Designing a minibinder against LolB from Paraglaciecola

This site asks a binder to cover an aromatic patch while accommodating the charged and polar groups around it. The target is the outer-membrane lipoprotein LolB from Paraglaciecola, possibly a single domain of it, and the binder is a helical protein of 82 residues. All structures and binding outcomes here are computed predictions, not laboratory measurements.

Target sequence: MLASCPYIKQTFSAFILIFYLAGCATPPKPTVSLNSAAHQLSLEQQDHWLIKGKLGFKSPEKKQSANFRWQQTQDQYQLNMTSIIGTSLLNMRGDDEGVTLVADDETYQDADASHLIWRVTGWQIPVEKLRFWIKGQHQNKDQVITSEQGWVSQLQPICDNCENWLINYDNYKLVDKVWLPHKVVLNNSLNNSQLLIRINTWDLHE

Starting binder sequence: MSELKRLFERFQEAFFRYLKNPNPDSADELEKRLEEYLKEMKKNKKYSRQSEREFFEFFFRYEHQLPPEVRERLQKLIRKYL

Backbone model:
Amino acid sequence: MLASCPYIKQTFSAFILIFYLAGCATPPKPTVSLNSAAHQLSLEQQDHWLIKGKLGFKSPEKKQSANFRWQQTQDQYQLNMTSIIGTSLLNMRGDDEGVTLVADDETYQDADASHLIWRVTGWQIPVEKLRFWIKGQHQNKDQVITSEQGWVSQLQPICDNCENWLINYDNYKLVDKVWLPHKVVLNNSLNNSQLLIRINTWDLHE
Amino acid sequence: MSELKRLFERFQEAFFRYLKNPNPDSADELEKRLEEYLKEMKKNKKYSRQSEREFFEFFFRYEHQLPPEVRERLQKLIRKYL
């Protein structure tokens, strides 16, 4: 009864019989797709959250980091970035209608947050999509790899002008009733840049 | 509005011309056309949101193909006017 016995390689000399050894158990049932669908539904319900942590940006030409605080309330958001010693680097707030950013006592306004972030930091960040990607939410057409628990571990978005992005997720923890990533890495293949987001806390009541 | 569209097209042409034949003269032409376009866009800032979106869609798509020195020159111009 060694049908599951992997590494007794008895090269055919005595056939033997056959035992179940480990590893020859039935494959896991295909519950990953059900767990993934349930998880995505739980993420779709999260339209209020506050996250705090650290951002790291890396490109061939530079590396930069900052502390951040990001409050999301439905379509409205506020992002604060500070230096390691707590000096304000930028404050941005916006919604679907427009964005205001303050940095170095200068005020900037635009319809597109990605333009303002680029002006101040030089980072190409798809801020409008990051609202969904930061928690692991994706569209049905996107290419994803999921963990055994059904959580997204890798996301490749499928849309016009977004195929250059590859997002990796790690360090999932249970926050209230939702499993949320605490490490999110966005890679941009067009310019070989990376945004590393380390989330210290998720607060879902804000 | 037609003037802003014309200047954007001239900038795009200079951009691709530089990529096809990179040299100091084509880099200077590219920078000149960008500055002309940005100046005109700044004059009409209230009506330029669509133009600004089209510009950044183009620039973000192609800027990585520029050598770092030329890319930095253009980035400085963009930050100066926008």
């Amino acid at each position: 009864m060694l049908a599951s016995c992997p590494y007794i390689k008895q090269t055919f000399s005595a056939f033997i019989l056959i035992f179940y050894l480990a590893g020859c158990a039935t494959p896991p049932k295909p519950t990953v797709s059900l767990n993934s669908a349930a998880h995505q539904l739980s993420l779709e319900q999260q339209d209020h959250w506050l996250i705090k942590g650290k951002l790291g940006f890396k490109s061939p030409e530079k590396k930069q980091s900052a502390n951040f605080r990001w409050q999301q309330t439905q379509d409205q958001y506020q992002l604060n970035m500070t230096s390691i010693i707590g000096t304000s680097l930028l404050n941005m707030r916006g919604d679907d209608e427009g964005v205001t950013l303050v940095a170095d006592d200068e005020t900037y306004q635009d319809a597109d947050a990605s333009h303002l972030i680029w002006r101040v930091t030089g980072w190409q960040i798809p801020v409008e999509k990051l609202r969904f990607w930061i928690k692991g939410q994706h569209q049905n057409k996107d290419q994803v790899i999921t963990s055994e628990q059904g959580w997204v571990s890798q996301l490749q978005p499928i849309c016009d002008n977004c195929e250059n992005w590859l997002i990796n997720y790690d360090n999932y923890k249970l926050v209230d009733k939702v499993w949320l990533p605490h490490k999110v890495v966005l890679n941009n293949s067009l310019n070989n840049s990376q945004l590393l987001i380390r989330i210290n806390t998720w607060d879902l009541h804000e | 509005m037609s003037e802003l569209k014309r200047l954007f097209e001239r900038f795009q042409e200079a951009f691709f011309r530089y990529l096809k034949n990179p040299n100091p003269d084509s880099a200077d032409e590219l920078e000149k056309r960008l500055e002309e376009y940005l100046k005109e866009m700044k004059k009409n800032k209230k009506y330029s949101r669509q133009s600004e979106r089209e510009f950044f869609e183009f620039f973000f798509r192609y800027e990585h193909q520029l050598p770092p020195e030329v890319r930095e020159r253009l980035q400085k111009l963009i930050r100066k006017y926008l």

The binder meets the target mainly with its third helix, which includes positions 49 to 64, and its fourth, which includes 71 to 79. Binder Phe56, Phe59, Phe60, Gln75 and Ile78 gather around Trp118 on a target helix. Each round makes substitutions in the baseline, the best binder so far, and is compared with it.

Round 1 tries Glu63Asp + Gln75Leu. Binder Glu63 hydrogen-bonds to target Gln124, and Gln75 rests against target Trp118. The variant ranks worse and is dropped. Its position on the target is uncertain, so new contacts cannot be read. Shorter reach at 63 or lost polarity at 75 could be responsible.

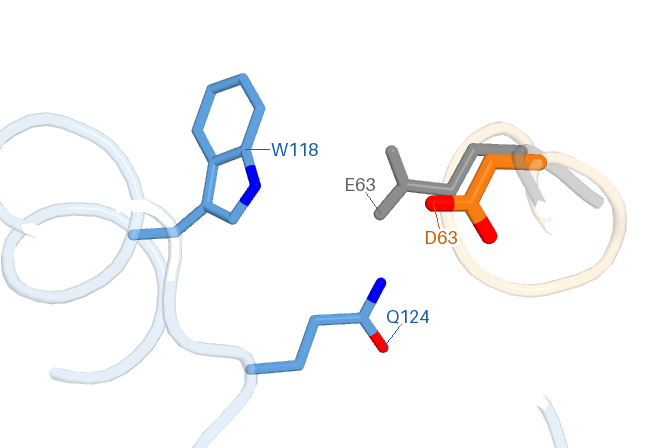
Glu63Asp laid onto the earlier pose near target Trp118 and Gln124, with the old side chain gray, the new one orange and target residues blue. Here and below, any dashes link polar atoms that lie close in one sampled model; a bond that most other predictions lack is treated as absent in the text.

Round 2 combines Glu52Gln + Leu82Phe. Glu52 sits near the like charge of target Asp110, while Leu82, at the binder's tail, hydrogen-bonds through its backbone to target Arg119. The score is essentially unchanged, and the baseline stays. Gln52 only grazes target Asp110 and His115, and Phe82 keeps the backbone bond. Removing the charge clash is apparently not enough in this pairing.

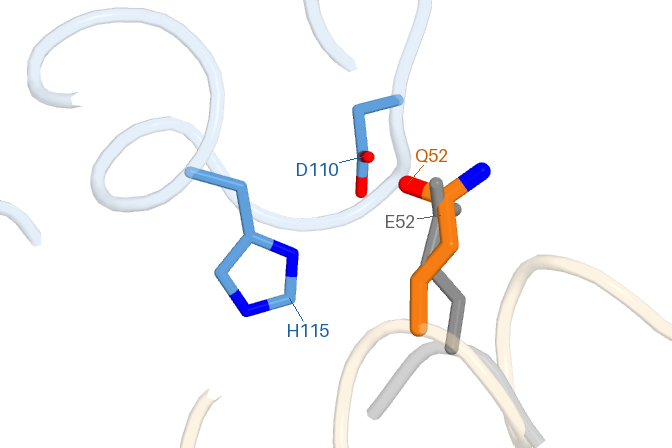
Glu52Gln beside target Asp110 and His115.

Round 3 makes Arg79Gly in the fourth helix, where the arginine hydrogen-bonds to the backbone of target Arg119. This is predicted to diminish binding and is set aside. No reliable placement emerges. Glycine offers no side chain to the target and tends to loosen helices, and either effect could matter.

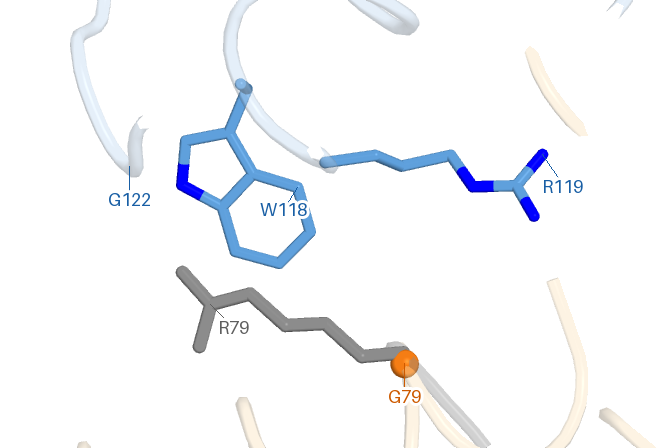
Arg79Gly laid onto the earlier pose, with target Trp118, Arg119 and Gly122.

Round 4 tests Phe60His, changing a ring that lies against target Trp118 and Gln124. The variant is inferior by the score, so Phe60 stays. The model cannot settle on a binding arrangement. Histidine is smaller and more polar, and probably covers the tryptophan less well.

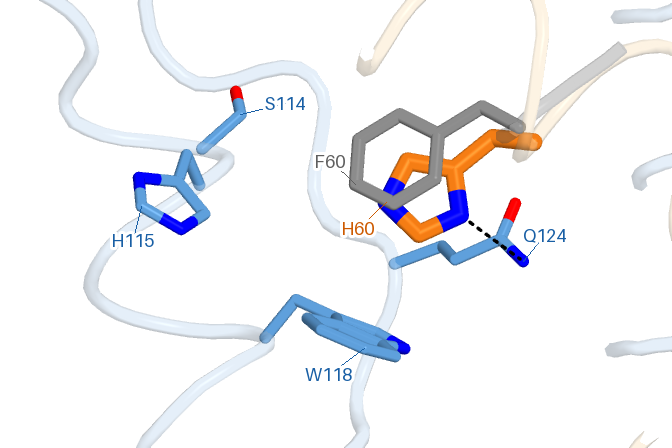
Phe60His with target Ser114, His115, Trp118 and Gln124.

Round 5 pairs Glu52Leu + Arg61Gln. Glu52 faces target Asp110, and binder Arg61 hydrogen-bonds to target Asn161. The pair scores below the baseline and is discarded. With the docking uncertain, there are no contacts to explain why, and neither substitution can be singled out.

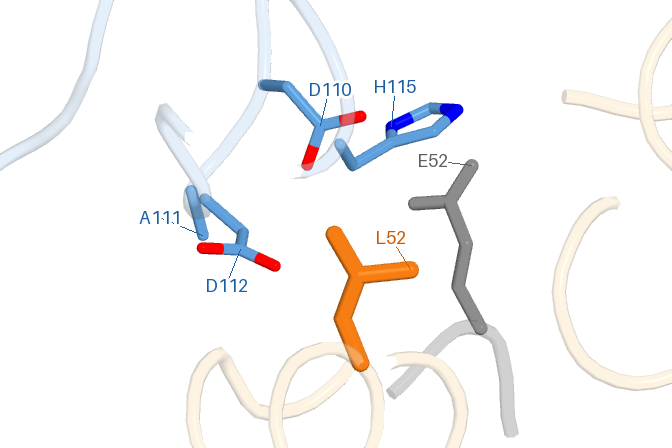
Glu52Leu with target Asp110, Ala111, Asp112 and His115.

Round 6 introduces Glu52Lys + Gln75Arg, replacing the acid near target Asp110 and the amide against target Trp118. The pair is predicted to boost binding greatly and becomes the baseline. Lys52 forms a salt bridge with Asp110, and Arg75 lies against Trp118. Binder Arg53 also gains a salt bridge with target Asp112, and the backbone of binder Arg79 now bonds to target Arg119. Turning repulsion into attraction is a plausible reason, as is arginine's liking for aromatic rings, but the credit belongs to the pair.

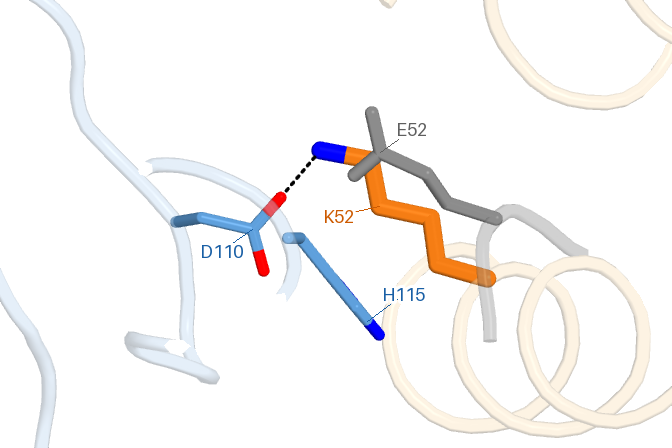
Glu52Lys with target Asp110 and His115.

Round 7 applies Arg75Leu to the residue now lying against target Trp118. The variant ranks far worse, and Arg75 is retained. As with the earlier variant carrying Leu75, no dependable pose is found. Both glutamine and arginine support a defined complex, which suggests that this position prefers a polar tip to a branched hydrocarbon.

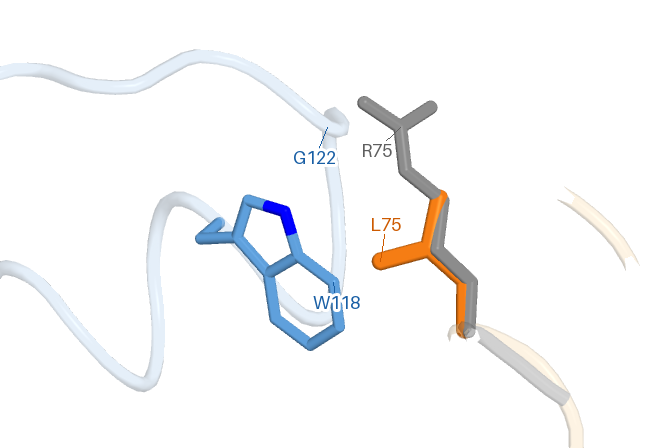
Arg75Leu laid onto the earlier pose near target Trp118 and Gly122.

Round 8 tries Arg61Tyr + Leu82Met. Binder Arg61 hydrogen-bonds to target Asn161, and the Leu82 backbone to target Arg119. These changes are expected to hurt and are not kept. Tyr61 leans on target Leu190 instead of bonding to Asn161, while Met82 preserves the backbone bond. The lost polar contact is the likelier cause, though it is not tested alone.

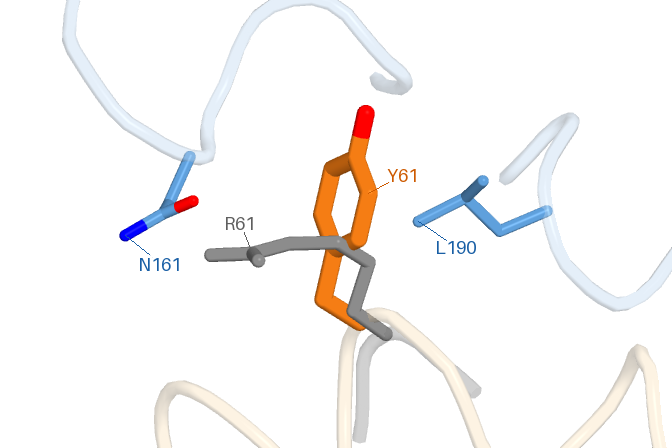
Arg61Tyr with target Asn161 and Leu190.

Round 9 makes Arg49Tyr, where the arginine touches target Ala111. The result scores far below the baseline and is rejected. Tyr49 still touches Ala111, but the salt bridge from binder Arg53 to target Asp112 disappears. A flexible, positive side chain probably suits this acidic neighborhood better than a rigid, neutral ring.

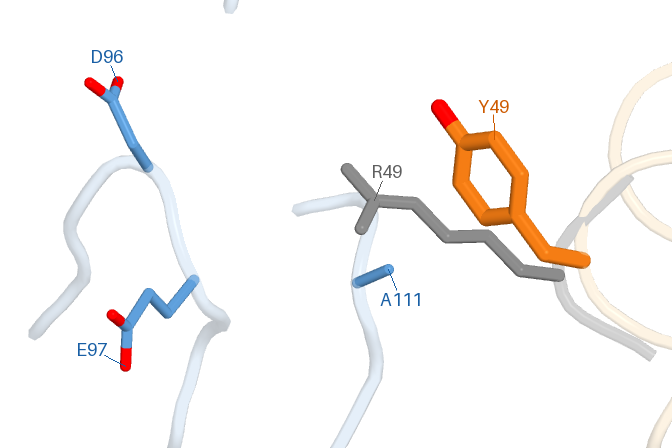
Arg49Tyr with target Asp96, Glu97 and Ala111.

Round 10 combines Phe56Asp + Glu57Arg. Phe56 covers target His115 and Trp118, and Glu57 hydrogen-bonds to target Asn161. Predicted binding diminishes sharply, so both original residues stay. The binder's placement becomes unreliable. Putting a small acid into the aromatic cluster is likely costly, although the charge reversal at 57 may contribute.

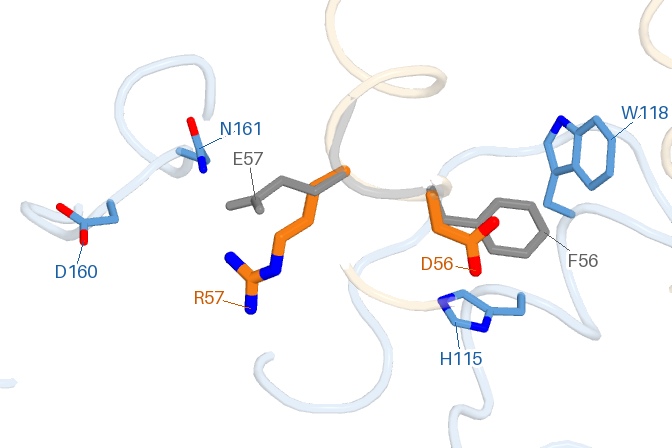
Phe56Asp + Glu57Arg laid onto the earlier pose, with target His115, Trp118, Asp160 and Asn161.

Round 11 tests Lys52Val + Arg53Asn, at the residues bridging to target Asp110 and Asp112. The variant ranks worse and goes no further. Val52 merely brushes target Asp110 and His115, and Asn53 hardly reaches His115. Binder Phe56, Phe60 and His64 gain contacts with target Arg119, His115 and Leu190, respectively, while the Arg79 backbone loses its bond to Arg119. The added packing seemingly cannot make up for the lost charge pairing.

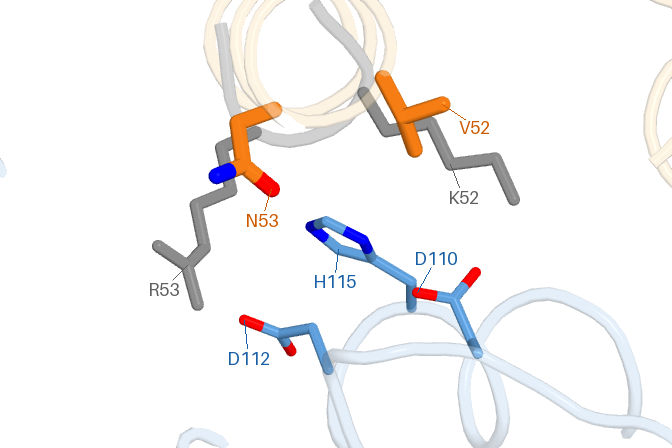
Lys52Val + Arg53Asn with target Asp110, Asp112 and His115.

Round 12 makes His64Arg, at a residue resting against Asn191 in a target loop. By the score it is far inferior, and His64 remains. Arg64 touches target Leu190 and Asn191 and hydrogen-bonds to the Leu190 backbone, but binder Phe60 loses its backbone bond to target Gln124. The longer side chain may gain its local contacts by shifting the central interface.

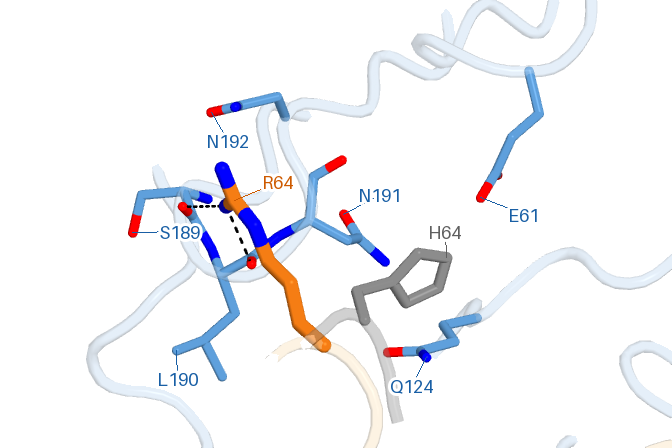
His64Arg with target Glu61, Gln124, Ser189, Leu190, Asn191 and Asn192.

Round 13 pairs Lys52Leu + Phe60Asn. Lys52 bridges to target Asp110, while Phe60 contacts target Trp118 and Gln124 and bonds to the latter through its backbone. The pair is expected to hurt badly and is dropped. No trustworthy complex is predicted. Losing the charge and losing the ring are both plausible causes, the second in keeping with Phe60His.

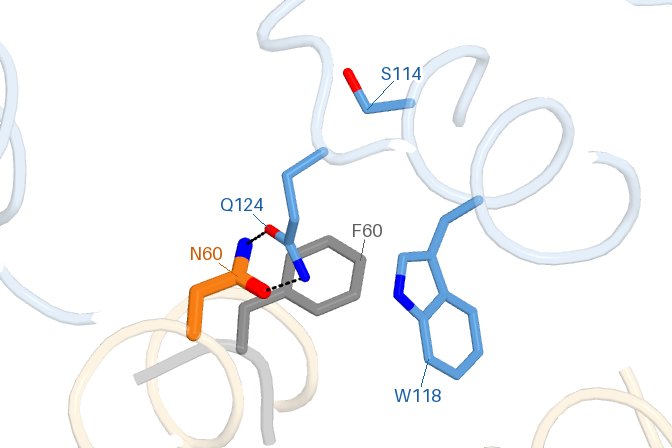
Phe60Asn with target Ser114, Trp118 and Gln124.

Round 14 tries Arg53Lys + Glu57Phe, replacing the partners of target Asp112 and Asn161. It ranks far worse, leaving the baseline in place. Lys53 makes only glancing contact with target His115 and no salt bridge. Phe57 lies against target Asp160 and Asn161 without the hydrogen bond, and binder Glu63 gains a bond to target Trp118. Arginine's reach may matter beyond its charge, but the change at 57 clouds that inference.

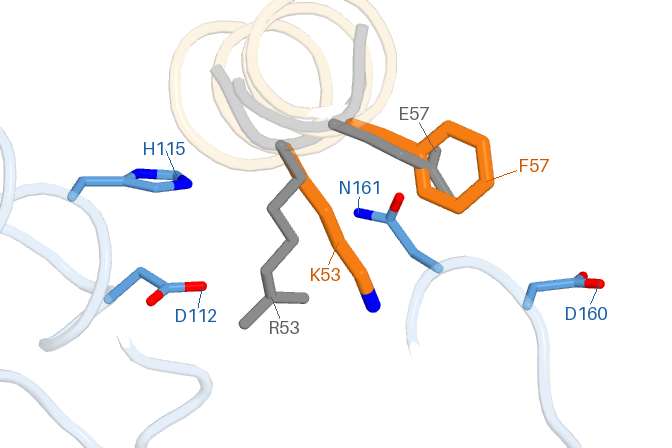
Arg53Lys + Glu57Phe with target Asp112, His115, Asp160 and Asn161.

Round 15 makes Arg79Leu. The arginine hydrogen-bonds to the backbone of target Arg119, and its own backbone also bonds to that residue. The substitution scores above the baseline and is carried forward. Leu79 nestles against Arg119, binder Arg75 gains hydrogen bonds to the backbones of target Trp118 and Arg119, and binder Lys52 now contacts target His115. Unlike glycine, leucine supplies bulk and favors a helix. It may also ease crowding of positive charges and let Arg75 take over the polar role.

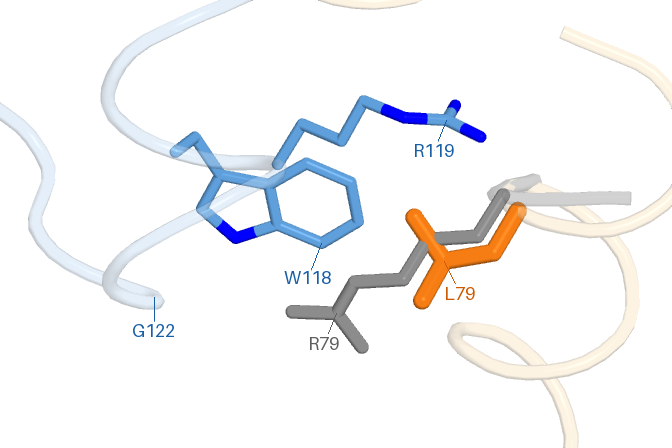
Arg79Leu with target Trp118, Arg119 and Gly122.

Round 16 tests Glu63Ala, at the residue that hydrogen-bonds to target Gln124. This is predicted to diminish binding, so Glu63 stays. Ala63 has no consistent partner. Binder Phe56 and Arg75 gain contact with target Arg119, and binder Pro68 with target Glu61. However, the binder loses its Lys52 contact with His115, its Arg53 bridge to Asp112 and its Phe60 backbone bond to Gln124. Glutamate's reach probably helps hold the helix in register, consistent with the earlier variant carrying Asp63.

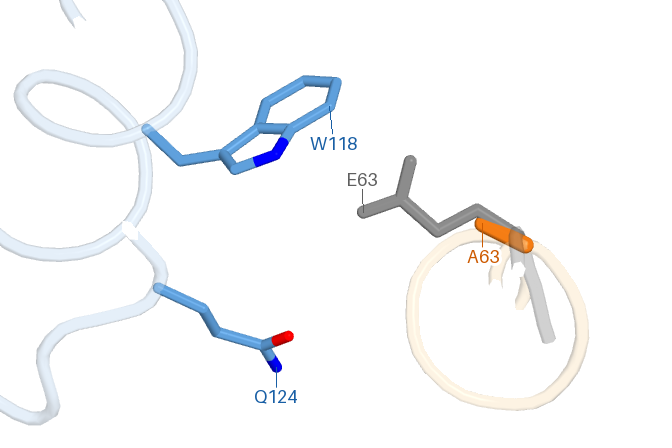
Glu63Ala with target Trp118 and Gln124.

Round 17 makes Arg53Asn alone, altering the partner of target Asp112. The variant is markedly inferior by the score and is not adopted. Asn53 only skims target His115. Binder Phe56, Phe60 and Pro68 pick up contacts, but binder Arg49, Lys52 and Arg61 lose theirs with target Ala111, His115 and Glu163, respectively. This isolates the importance of Arg53, whose salt bridge appears to steady contacts along the helix.

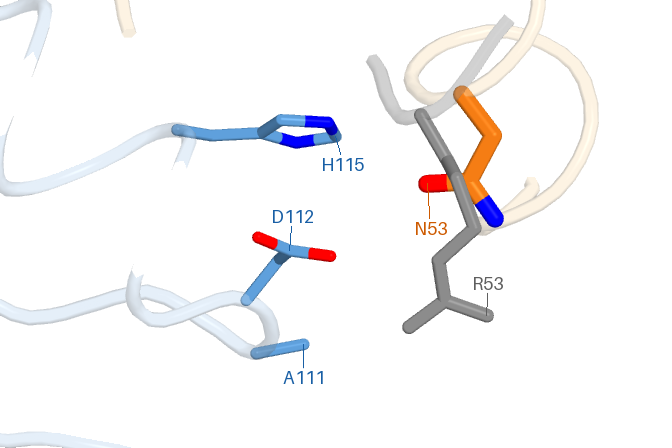
Arg53Asn with target Ala111, Asp112 and His115.

Round 18 combines Arg49Lys + Arg53Glu. Arg49 touches target Ala111 and hydrogen-bonds to the backbone of target Glu97, while Arg53 bridges to target Asp112. The pair ranks far worse and is discarded. Lys49 finds no lasting contact, and Glu53 scarcely meets target His115. Binder Phe56, Phe60 and Glu63 add packing, but Lys52 leaves His115, Arg61 loses its bridge to target Glu163, and Arg75 loses its bond to the Trp118 backbone. An acid facing Asp112 is probably unfavorable, though Lys49 may share the blame.

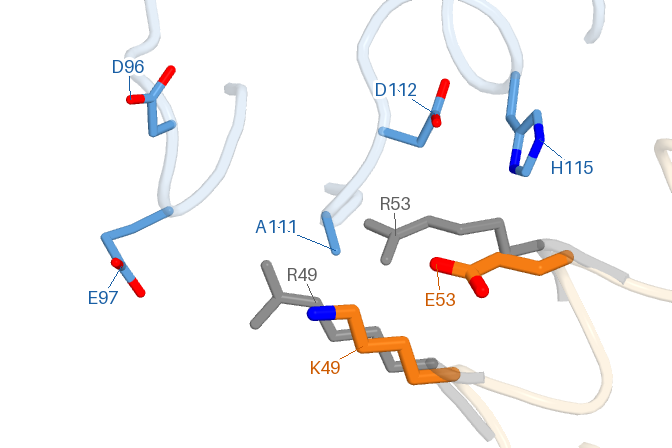
Arg49Lys + Arg53Glu with target Asp96, Glu97, Ala111, Asp112 and His115.

The best design overall is the one from round 15, carrying Glu52Lys + Gln75Arg + Arg79Leu. It ranks far better than the start, and its interface is predicted with confidence.

Final binder sequence: MSELKRLFERFQEAFFRYLKNPNPDSADELEKRLEEYLKEMKKNKKYSRQSKREFFEFFFRYEHQLPPEVRERLRKLILKYL

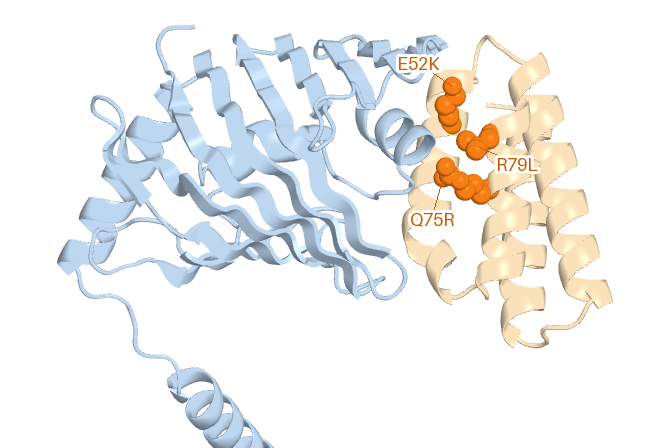
The whole final complex, with the target pale blue, the binder pale orange and the side chains that differ from the start shown as orange spheres.

The predictions favor a hydrophobic center around target Trp118, built from binder Phe56, Phe59, Phe60 and Ile78, although positions 59 and 78 are never varied. Beside it, they favor arginine at 75, lying against the tryptophan and bonding to the target backbone, and leucine at 79 against target Arg119.

Toward the target's acidic edge, the predictions favor positive side chains: Arg49 by Glu97 and Ala111, Lys52 for Asp110, and Arg53 for Asp112. Further along the helix they favor Glu63 reaching target Gln124 and the compact His64 against target Asn191. Glu57 and Arg61 serve target Asn161, with Arg61 also bridging to Glu163, though both are tested only in paired substitutions.

The predictions argue against polar replacements in the aromatic center, removal of the positive charges at the acidic edge, a shorter residue at 63, arginine at 64, leucine at 75 and glycine at 79. Extra packing is a poor guide here, since variants that gain it while losing salt bridges or hydrogen bonds repeatedly rank worse.